# Shaping a nanobody interface against an aminotransferase

The starting design was a 116-residue nanobody set against a patch of helices and loops on an aminotransferase class I/class II large domain-containing protein from Pseudomonadota. All structures and binding outcomes here were predicted from modelled interfaces, not measured.

Target sequence: MIFGNVYKERRDVLIDVFSRAGWDVPSPQATMFAWARIPPLFEGMTSLEFSSLLLQEADIAVSPGIGFGEYGDNHVRIALVENEQRTRQAGRNLRRFMEEHSEKRKTA

Starting binder: QLQLVESGGGLVQAGGSLRLSCTASGSATIMGWFRQGPGKEREFVAVILISRGITYYVDSVKGRFTISRDNAKNTLYLQMNSLKSEDTAVYYCAANTGYKPKYAYWGKGTRVTVSS

Modelled complex:
Amino acid sequence: MIFGNVYKERRDVLIDVFSRAGWDVPSPQATMFAWARIPPLFEGMTSLEFSSLLLQEADIAVSPGIGFGEYGDNHVRIALVENEQRTRQAGRNLRRFMEEHSEKRKTA
Amino acid sequence: QLQLVESGGGLVQAGGSLRLSCTASGSATIMGWFRQGPGKEREFVAVILISRGITYYVDSVKGRFTISRDNAKNTLYLQMNSLKSEDTAVYYCAANTGYKPKYAYWGKGTRVTVSS
């Protein structure tokens, strides 16, 4: 309840930049965490595989959904606590990551 | 058809250590440990991504438990240190082969009891 406009602005920036990078993340109403489905480009990956790849290649740390139960393995949890500058950098990293993997599927 | 056989469970006093093993009959992309305590739902403990050795733990066991693998023996380990009564559970080995359903293969479990 005590999260001010700064947190709402940071949340909205993250969701916007991620969506523009090709990963639609639902906006949480009352938590500092987003529960995001693994993007279709990576369908079939476990949450640990996807979260590890995302960290290694895009410097984006998320929690693998398997940690929240077997039914969570199609999802990751994203903490919405970064400042705007770091969030926009994550968006740029994510865009590059998504583009590189889309190109790999085309050339494979 | 992947078969998983756990071993190493037993009775141990709080503060003690125990090492669980899980031998797999074939290849997996991910292996891990889950546990089910008395009256509780099964919960995630730790996993390892086989190809890269990357691990992930539930917060309650970080710093106390270590997951590892011996590739030559196709065996997964869970080293459990500084055991607490809340670690009492049946521990299950589980695996994913990269095809649906995820974590389709489970062992029968090995019982760990931590006494005060």
């Amino acid at each position: 309840m005590i999260f001010g406009n700064v947190y709402k602005e940071r949340r909205d920036v993250l969701i916007d930049v991620f969506s523009r990078a090709g990963w639609d993340v639902p906006s949480p109403q009352a938590t500092m965490f987003a529960w995001a489905r693994i993007p279709p480009l990576f369908e079939g990956m476990t949450s640990l595989e996807f979260s590890s790849l995302l960290l290694q290649e895009a410097d984006i740390a998320v929690s693998p959904g398997i940690g929240f139960g077997e039914y969570g393995d199609n999802h990751v949890r994203i903490a919405l606590v970064e400042n705007e500058q770091r969030t926009r950098q994550a968006g740029r990293n994510l865009r590059r990551f998504m583009e590189e993997h889309s190109e790999k599927r085309k050339t494979a | 058809q992947l078969q998983l056989v756990e071993s190493g469970g037993g009775l141990v006093q709080a503060g003690g250590s125990l090492r669980l093993s899980c031998t797999a009959s074939g290849s997996a992309t991910i292996m891990g440990w889950f546990r089910q305590g008395p009256g509780k739902e099964r919960e995630f403990v730790a996993v390892i991504l086989i190809s890269r050795g990357i691990t992930y733990y539930v917060d309650s066991v970080k710093g106390r438990f270590t997951i590892s693998r011996d590739n030559a023996k196709n065996t997964l380990y869970l080293q459990m240190n500084s055991l607490k009564s809340e670690d009492t559970a049946v521990y299950y080995c589980a695996a994913n082969t990269g095809y649906k359903p995820k974590y389709a293969y489970w062992g029968k479990g090995t019982r760990v009891t931590v006494s005060s």

Numbering runs sequentially along each chain, without an antibody scheme. The binder's Phe34, Phe44 and Tyr103 gathered around target Ile66, while its Ile30, Val47, Leu49 and Asn96 covered target Thr46, Leu48 and Glu49. Binder Arg42, Lys100 and Lys102 formed salt bridges with target Glu70, Glu43 and Asp73, respectively.

## Around target Leu48 and Asp73

Changing isoleucine 54 to leucine and asparagine 96 to arginine raised the binder's predicted affinity. Ile54 had rested on target Ser52, whereas Leu54 met Leu48. Arg96 kept the asparagine's contact with target Thr46, and its longer, positive side chain added a salt bridge and a backbone hydrogen bond to Asp73.

The pose also shifted: binder Val47 moved from target Leu48 to Ile66, binder Tyr103 gained a hydrogen bond to Asp73, and binder Ile30 left Leu48 and Glu49. Neither edit could be credited alone, and both entered the parent sequence, the best design so far and the basis for further edits.

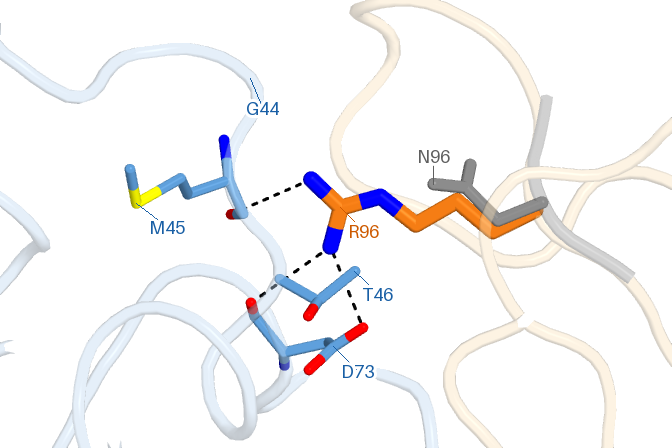
Asparagine 96 (gray, overlaid on the new pose) to arginine (orange), with target Gly44, Met45, Thr46 and Asp73 in blue. These views use one predicted model apiece and draw its polar contacts as dashes; the text goes by what most predictions agree on, which may be fewer bonds.

The design with threonine 55 to isoleucine was a far weaker predicted hit than the parent sequence. Thr55 had only grazed target Leu48, yet the variant could not be placed reliably. So slight a contact did not explain the loss.

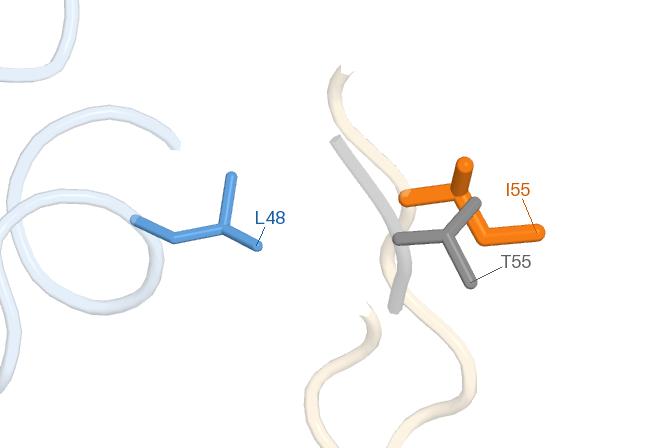
Threonine 55 to isoleucine, beside target Leu48.

The variant with leucine 49 to tyrosine and arginine 52 to threonine behaved in the model as a severely compromised binder. Leu49 had lain against target Glu49, and Arg52 had hydrogen-bonded to target Ser52. No dependable pose emerged, perhaps because of the bulkier ring, the shorter threonine or both.

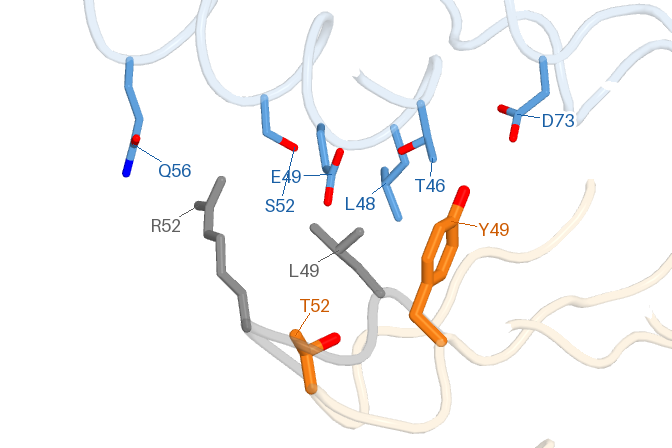
Leucine 49 to tyrosine and arginine 52 to threonine, near target Leu48, Glu49, Ser52 and Gln56.

For arginine 96 to glycine with tyrosine 103 to glycine, the prediction was much worse binding. Both original side chains had bonded to target Asp73, with Arg96 also touching Thr46 and Tyr103 touching Ile66. Glycine offered no side chain to replace either, and the binder's placement became uncertain.

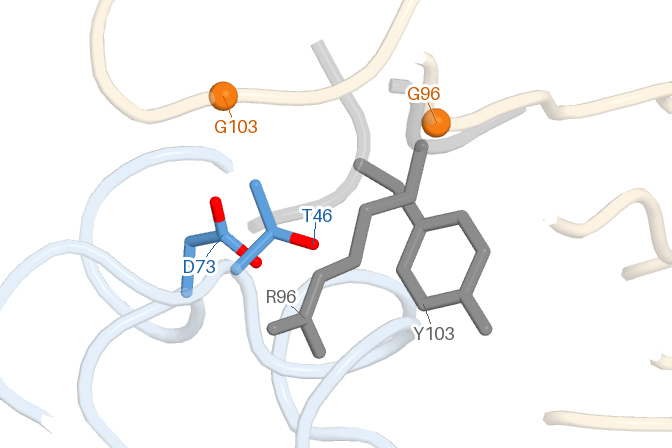
Arginine 96 and tyrosine 103 to glycine, overlaid near target Thr46 and Asp73.

Changing valine 47 to threonine sharply lowered predicted affinity. Val47 had packed against target Ile66, and the variant had no convincing pose. Since threonine is similar in size, its hydroxyl probably suited this nonpolar contact poorly.

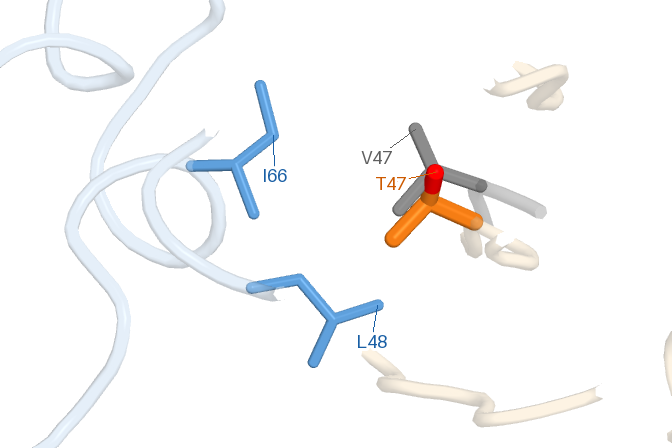
Valine 47 to threonine, with target Leu48 and Ile66.

The design with isoleucine 30 to tyrosine was a weaker predicted hit than the parent sequence. Ile30 had leaned on target Thr46. The larger ring may have fitted less well, though the pose was too uncertain to show how.

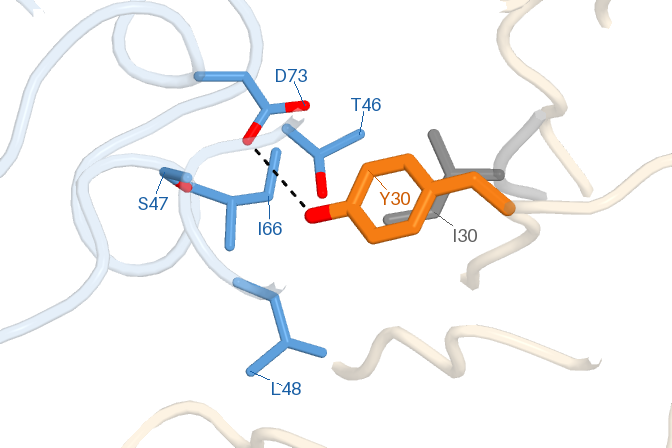
Isoleucine 30 to tyrosine, near target Thr46, Ser47 and Leu48.

## The edge at target Tyr71

The lysine 102 to arginine variant behaved as an improved binder in the model. Despite its contacts in the starting design, Lys102 had no consistent partner in the parent sequence. Arg102 kept the positive charge and merely brushed target Tyr71, leaving the gain largely unexplained. The edit was carried forward.

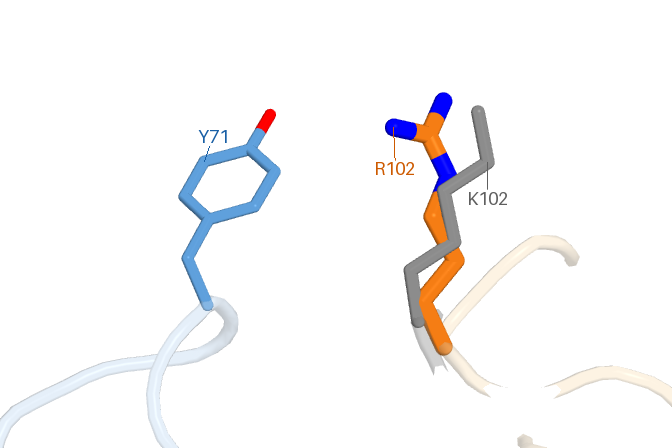
Lysine 102 to arginine, beside target Tyr71.

## Target Thr46 and Glu49

For leucine 49 to lysine, the verdict was likely much worse binding. Leu49 had packed against target Glu49, and although lysine could in principle pair with that acid, no reliable pose resulted. The contact may have depended on nonpolar packing along the glutamate's carbon chain.

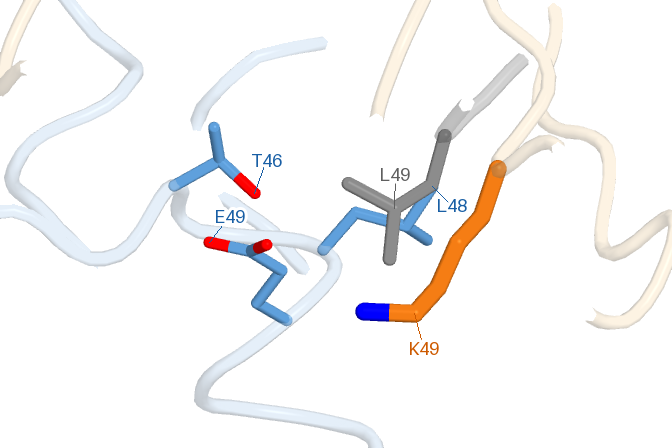
Leucine 49 to lysine, with target Thr46, Leu48 and Glu49.

Changing leucine 49 to valine greatly lowered predicted affinity, and the binder's position was left unresolved. Valine is nonpolar but shorter and branched nearer the backbone, suggesting that the contact with target Glu49 also required leucine's reach and shape.

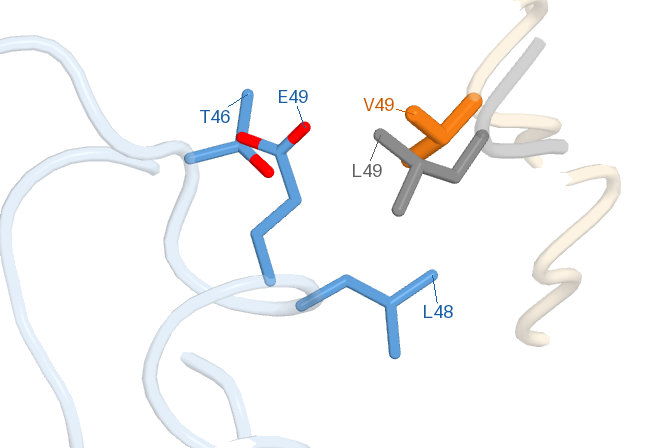
Leucine 49 to valine, with target Thr46, Leu48 and Glu49.

The design with threonine 29 to tyrosine was a far stronger predicted hit than the parent sequence. Thr29 had scarcely reached target Thr46. Tyr29 packed against that residue and hydrogen-bonded to both its backbone and target Glu49. The ring apparently supplied a packing surface while carrying a hydroxyl within reach of polar partners. This edit joined the parent sequence.

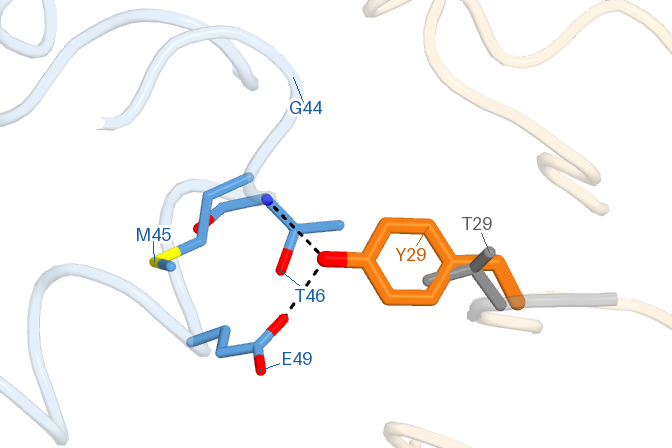
Threonine 29 to tyrosine, with target Gly44, Met45, Thr46 and Glu49.

The tyrosine 29 to tryptophan variant behaved as a badly compromised binder in the model, with no trustworthy pose. Tryptophan is larger and lacks the hydroxyl, so aromatic character alone seemed insufficient to engage target Thr46 and Glu49.

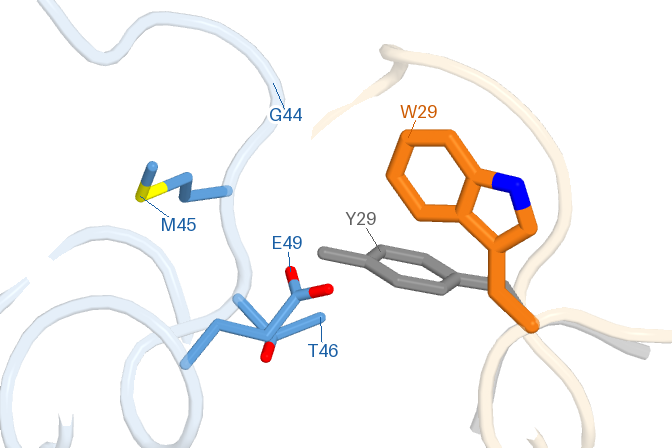
Tyrosine 29 to tryptophan, with target Gly44, Met45, Thr46 and Glu49.

## From target Gly44 to Leu48

For threonine 55 to tyrosine, much worse binding was predicted. Both side chains only skimmed target Leu48, but contacts disappeared elsewhere. Binder Tyr29 lost its hydrogen bond to the target Thr46 backbone, and binder Ile30 and Val47 lost their packing on target Leu48 and Ile66, respectively. The added bulk may have disturbed how the binder sat.

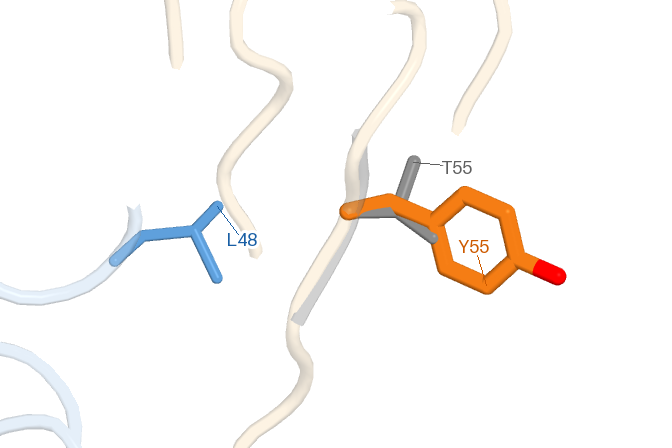
Threonine 55 to tyrosine, beside target Leu48.

Changing leucine 49 to phenylalanine and tyrosine 99 to phenylalanine steeply lowered predicted affinity. Leu49 had rested on target Glu49, while Tyr99 had only marginal contact with target Gly44. No clear pose remained. Earlier losses at binder position 49 made that edit the likelier cause, but the two were not separated.

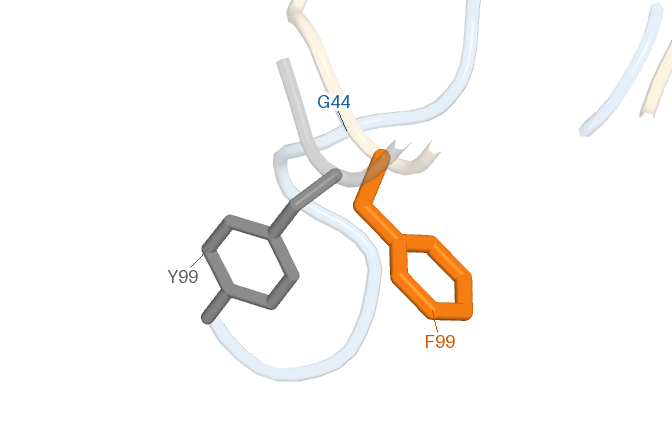
Tyrosine 99 to phenylalanine, overlaid near target Gly44.

The design with arginine 96 to asparagine was a far weaker predicted hit than the parent sequence. Arg96 had by now linked the target's Gly44 backbone, Thr46 and Asp73 through a hydrogen bond, packing and a salt bridge. Restoring the short, neutral original left no credible pose. This reversal isolated position 96 and suggested that arginine's length and charge mattered in this background.

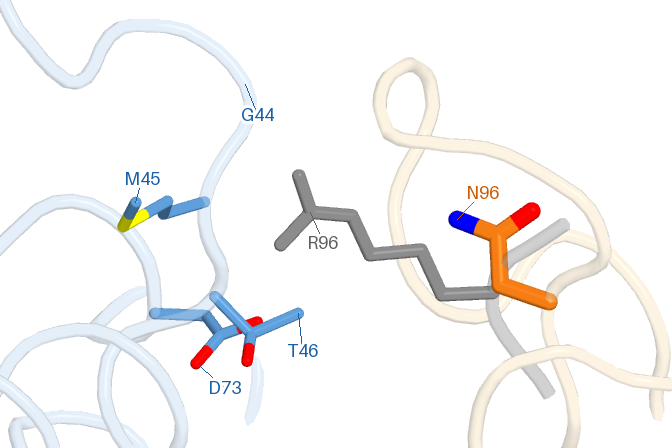
Arginine 96 to asparagine, with target Gly44, Met45, Thr46 and Asp73.

## The patch around target Ile66

The valine 47 to tyrosine variant behaved in the model as a greatly weakened binder. Val47 had contacted target Ile66, whereas the variant could not be confidently positioned. Together with the threonine result, this pointed to a site for a small, nonpolar side chain.

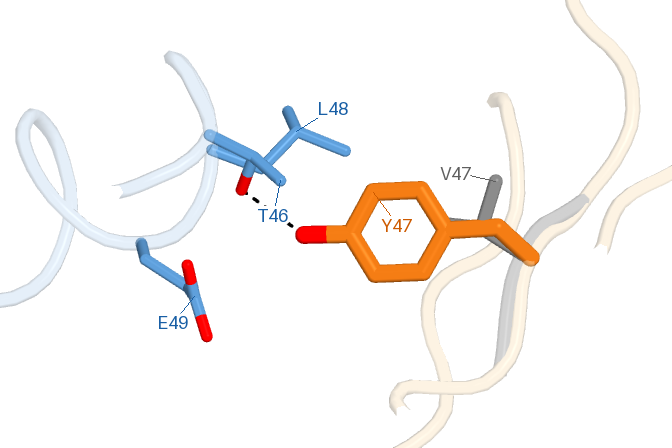
Valine 47 to tyrosine, overlaid near target Thr46, Leu48 and Glu49.

For tyrosine 56 to aspartate, the expected result was far worse binding. Tyr56 had spread across target Leu48, Pro64 and Gly67, and no settled pose survived its replacement. A short, charged side chain was presumably a poor cover for that largely nonpolar surface.

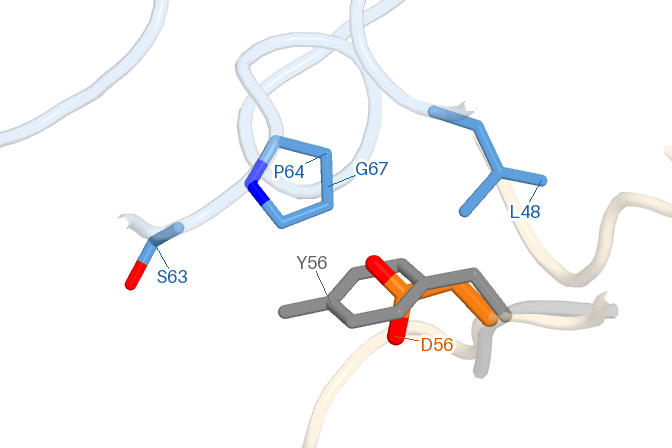
Tyrosine 56 to aspartate, with target Leu48, Ser63, Pro64 and Gly67.

Changing tyrosine 103 to methionine left predicted affinity about the same. Met103 retained the packing on target Ile66 but lost the packing and hydrogen bond with Asp73. Binder Ile30 and Val47 also lost their respective contacts with target Leu48 and Ile66. Covering Ile66 may therefore have been the main role of position 103. The parent sequence kept its tyrosine.

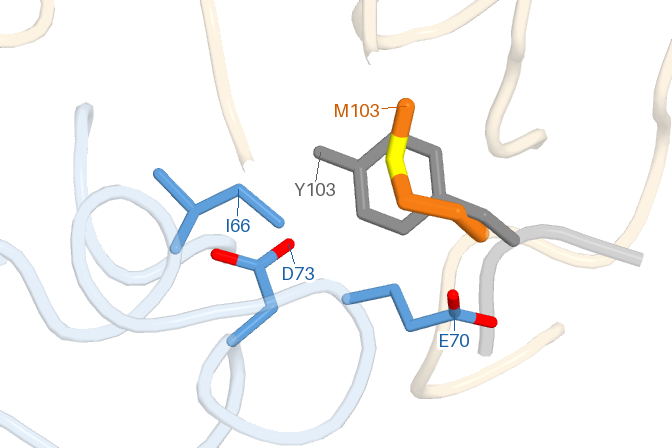
Tyrosine 103 to methionine, with target Ile66, Glu70 and Asp73.

## The whole interface

The best design combined threonine 29 to tyrosine, isoleucine 54 to leucine, asparagine 96 to arginine and lysine 102 to arginine. It was predicted to bind far better than the start, with moderate confidence in its interface.

Final binder: QLQLVESGGGLVQAGGSLRLSCTASGSAYIMGWFRQGPGKEREFVAVILISRGLTYYVDSVKGRFTISRDNAKNTLYLQMNSLKSEDTAVYYCAARTGYKPRYAYWGKGTRVTVSS

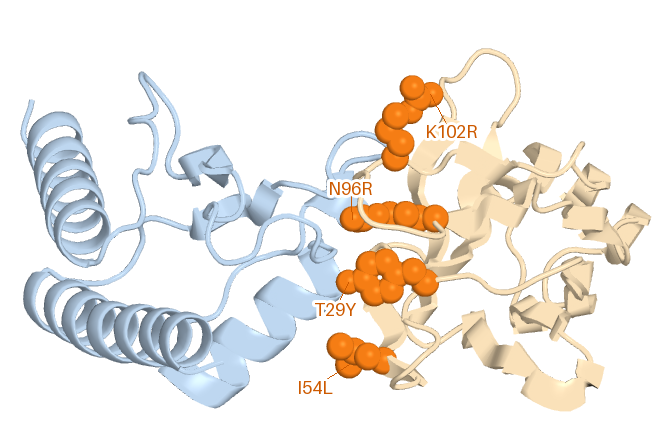
The final complex, with the target pale blue, the binder pale orange and the changed side chains as orange spheres.

The predictions favored a binder with polar anchors beside closely fitted packing. The anchors were tyrosine at binder position 29, bonding to target Thr46 and Glu49, and arginine at 96, spanning target Gly44 to Asp73. The packing called for a small nonpolar valine at 47 against target Ile66, leucine at 49 against Glu49, isoleucine at 30 against Thr46 and Leu48, and a broad tyrosine at 56 over Leu48, Pro64 and Gly67. Binder position 103 accepted tyrosine or methionine, and 102 preferred arginine to lysine. The binder's Phe34, Arg42, Phe44 and Trp106 also met the target around Ile66 and Glu70 but were never varied.

The predictions argued against polarity or bulk at binder position 47, departures from leucine at 49, tryptophan at 29, tyrosine at 30, aspartate at 56 and short side chains at 96. They also disfavored larger residues at 55, even though that position hardly met the target.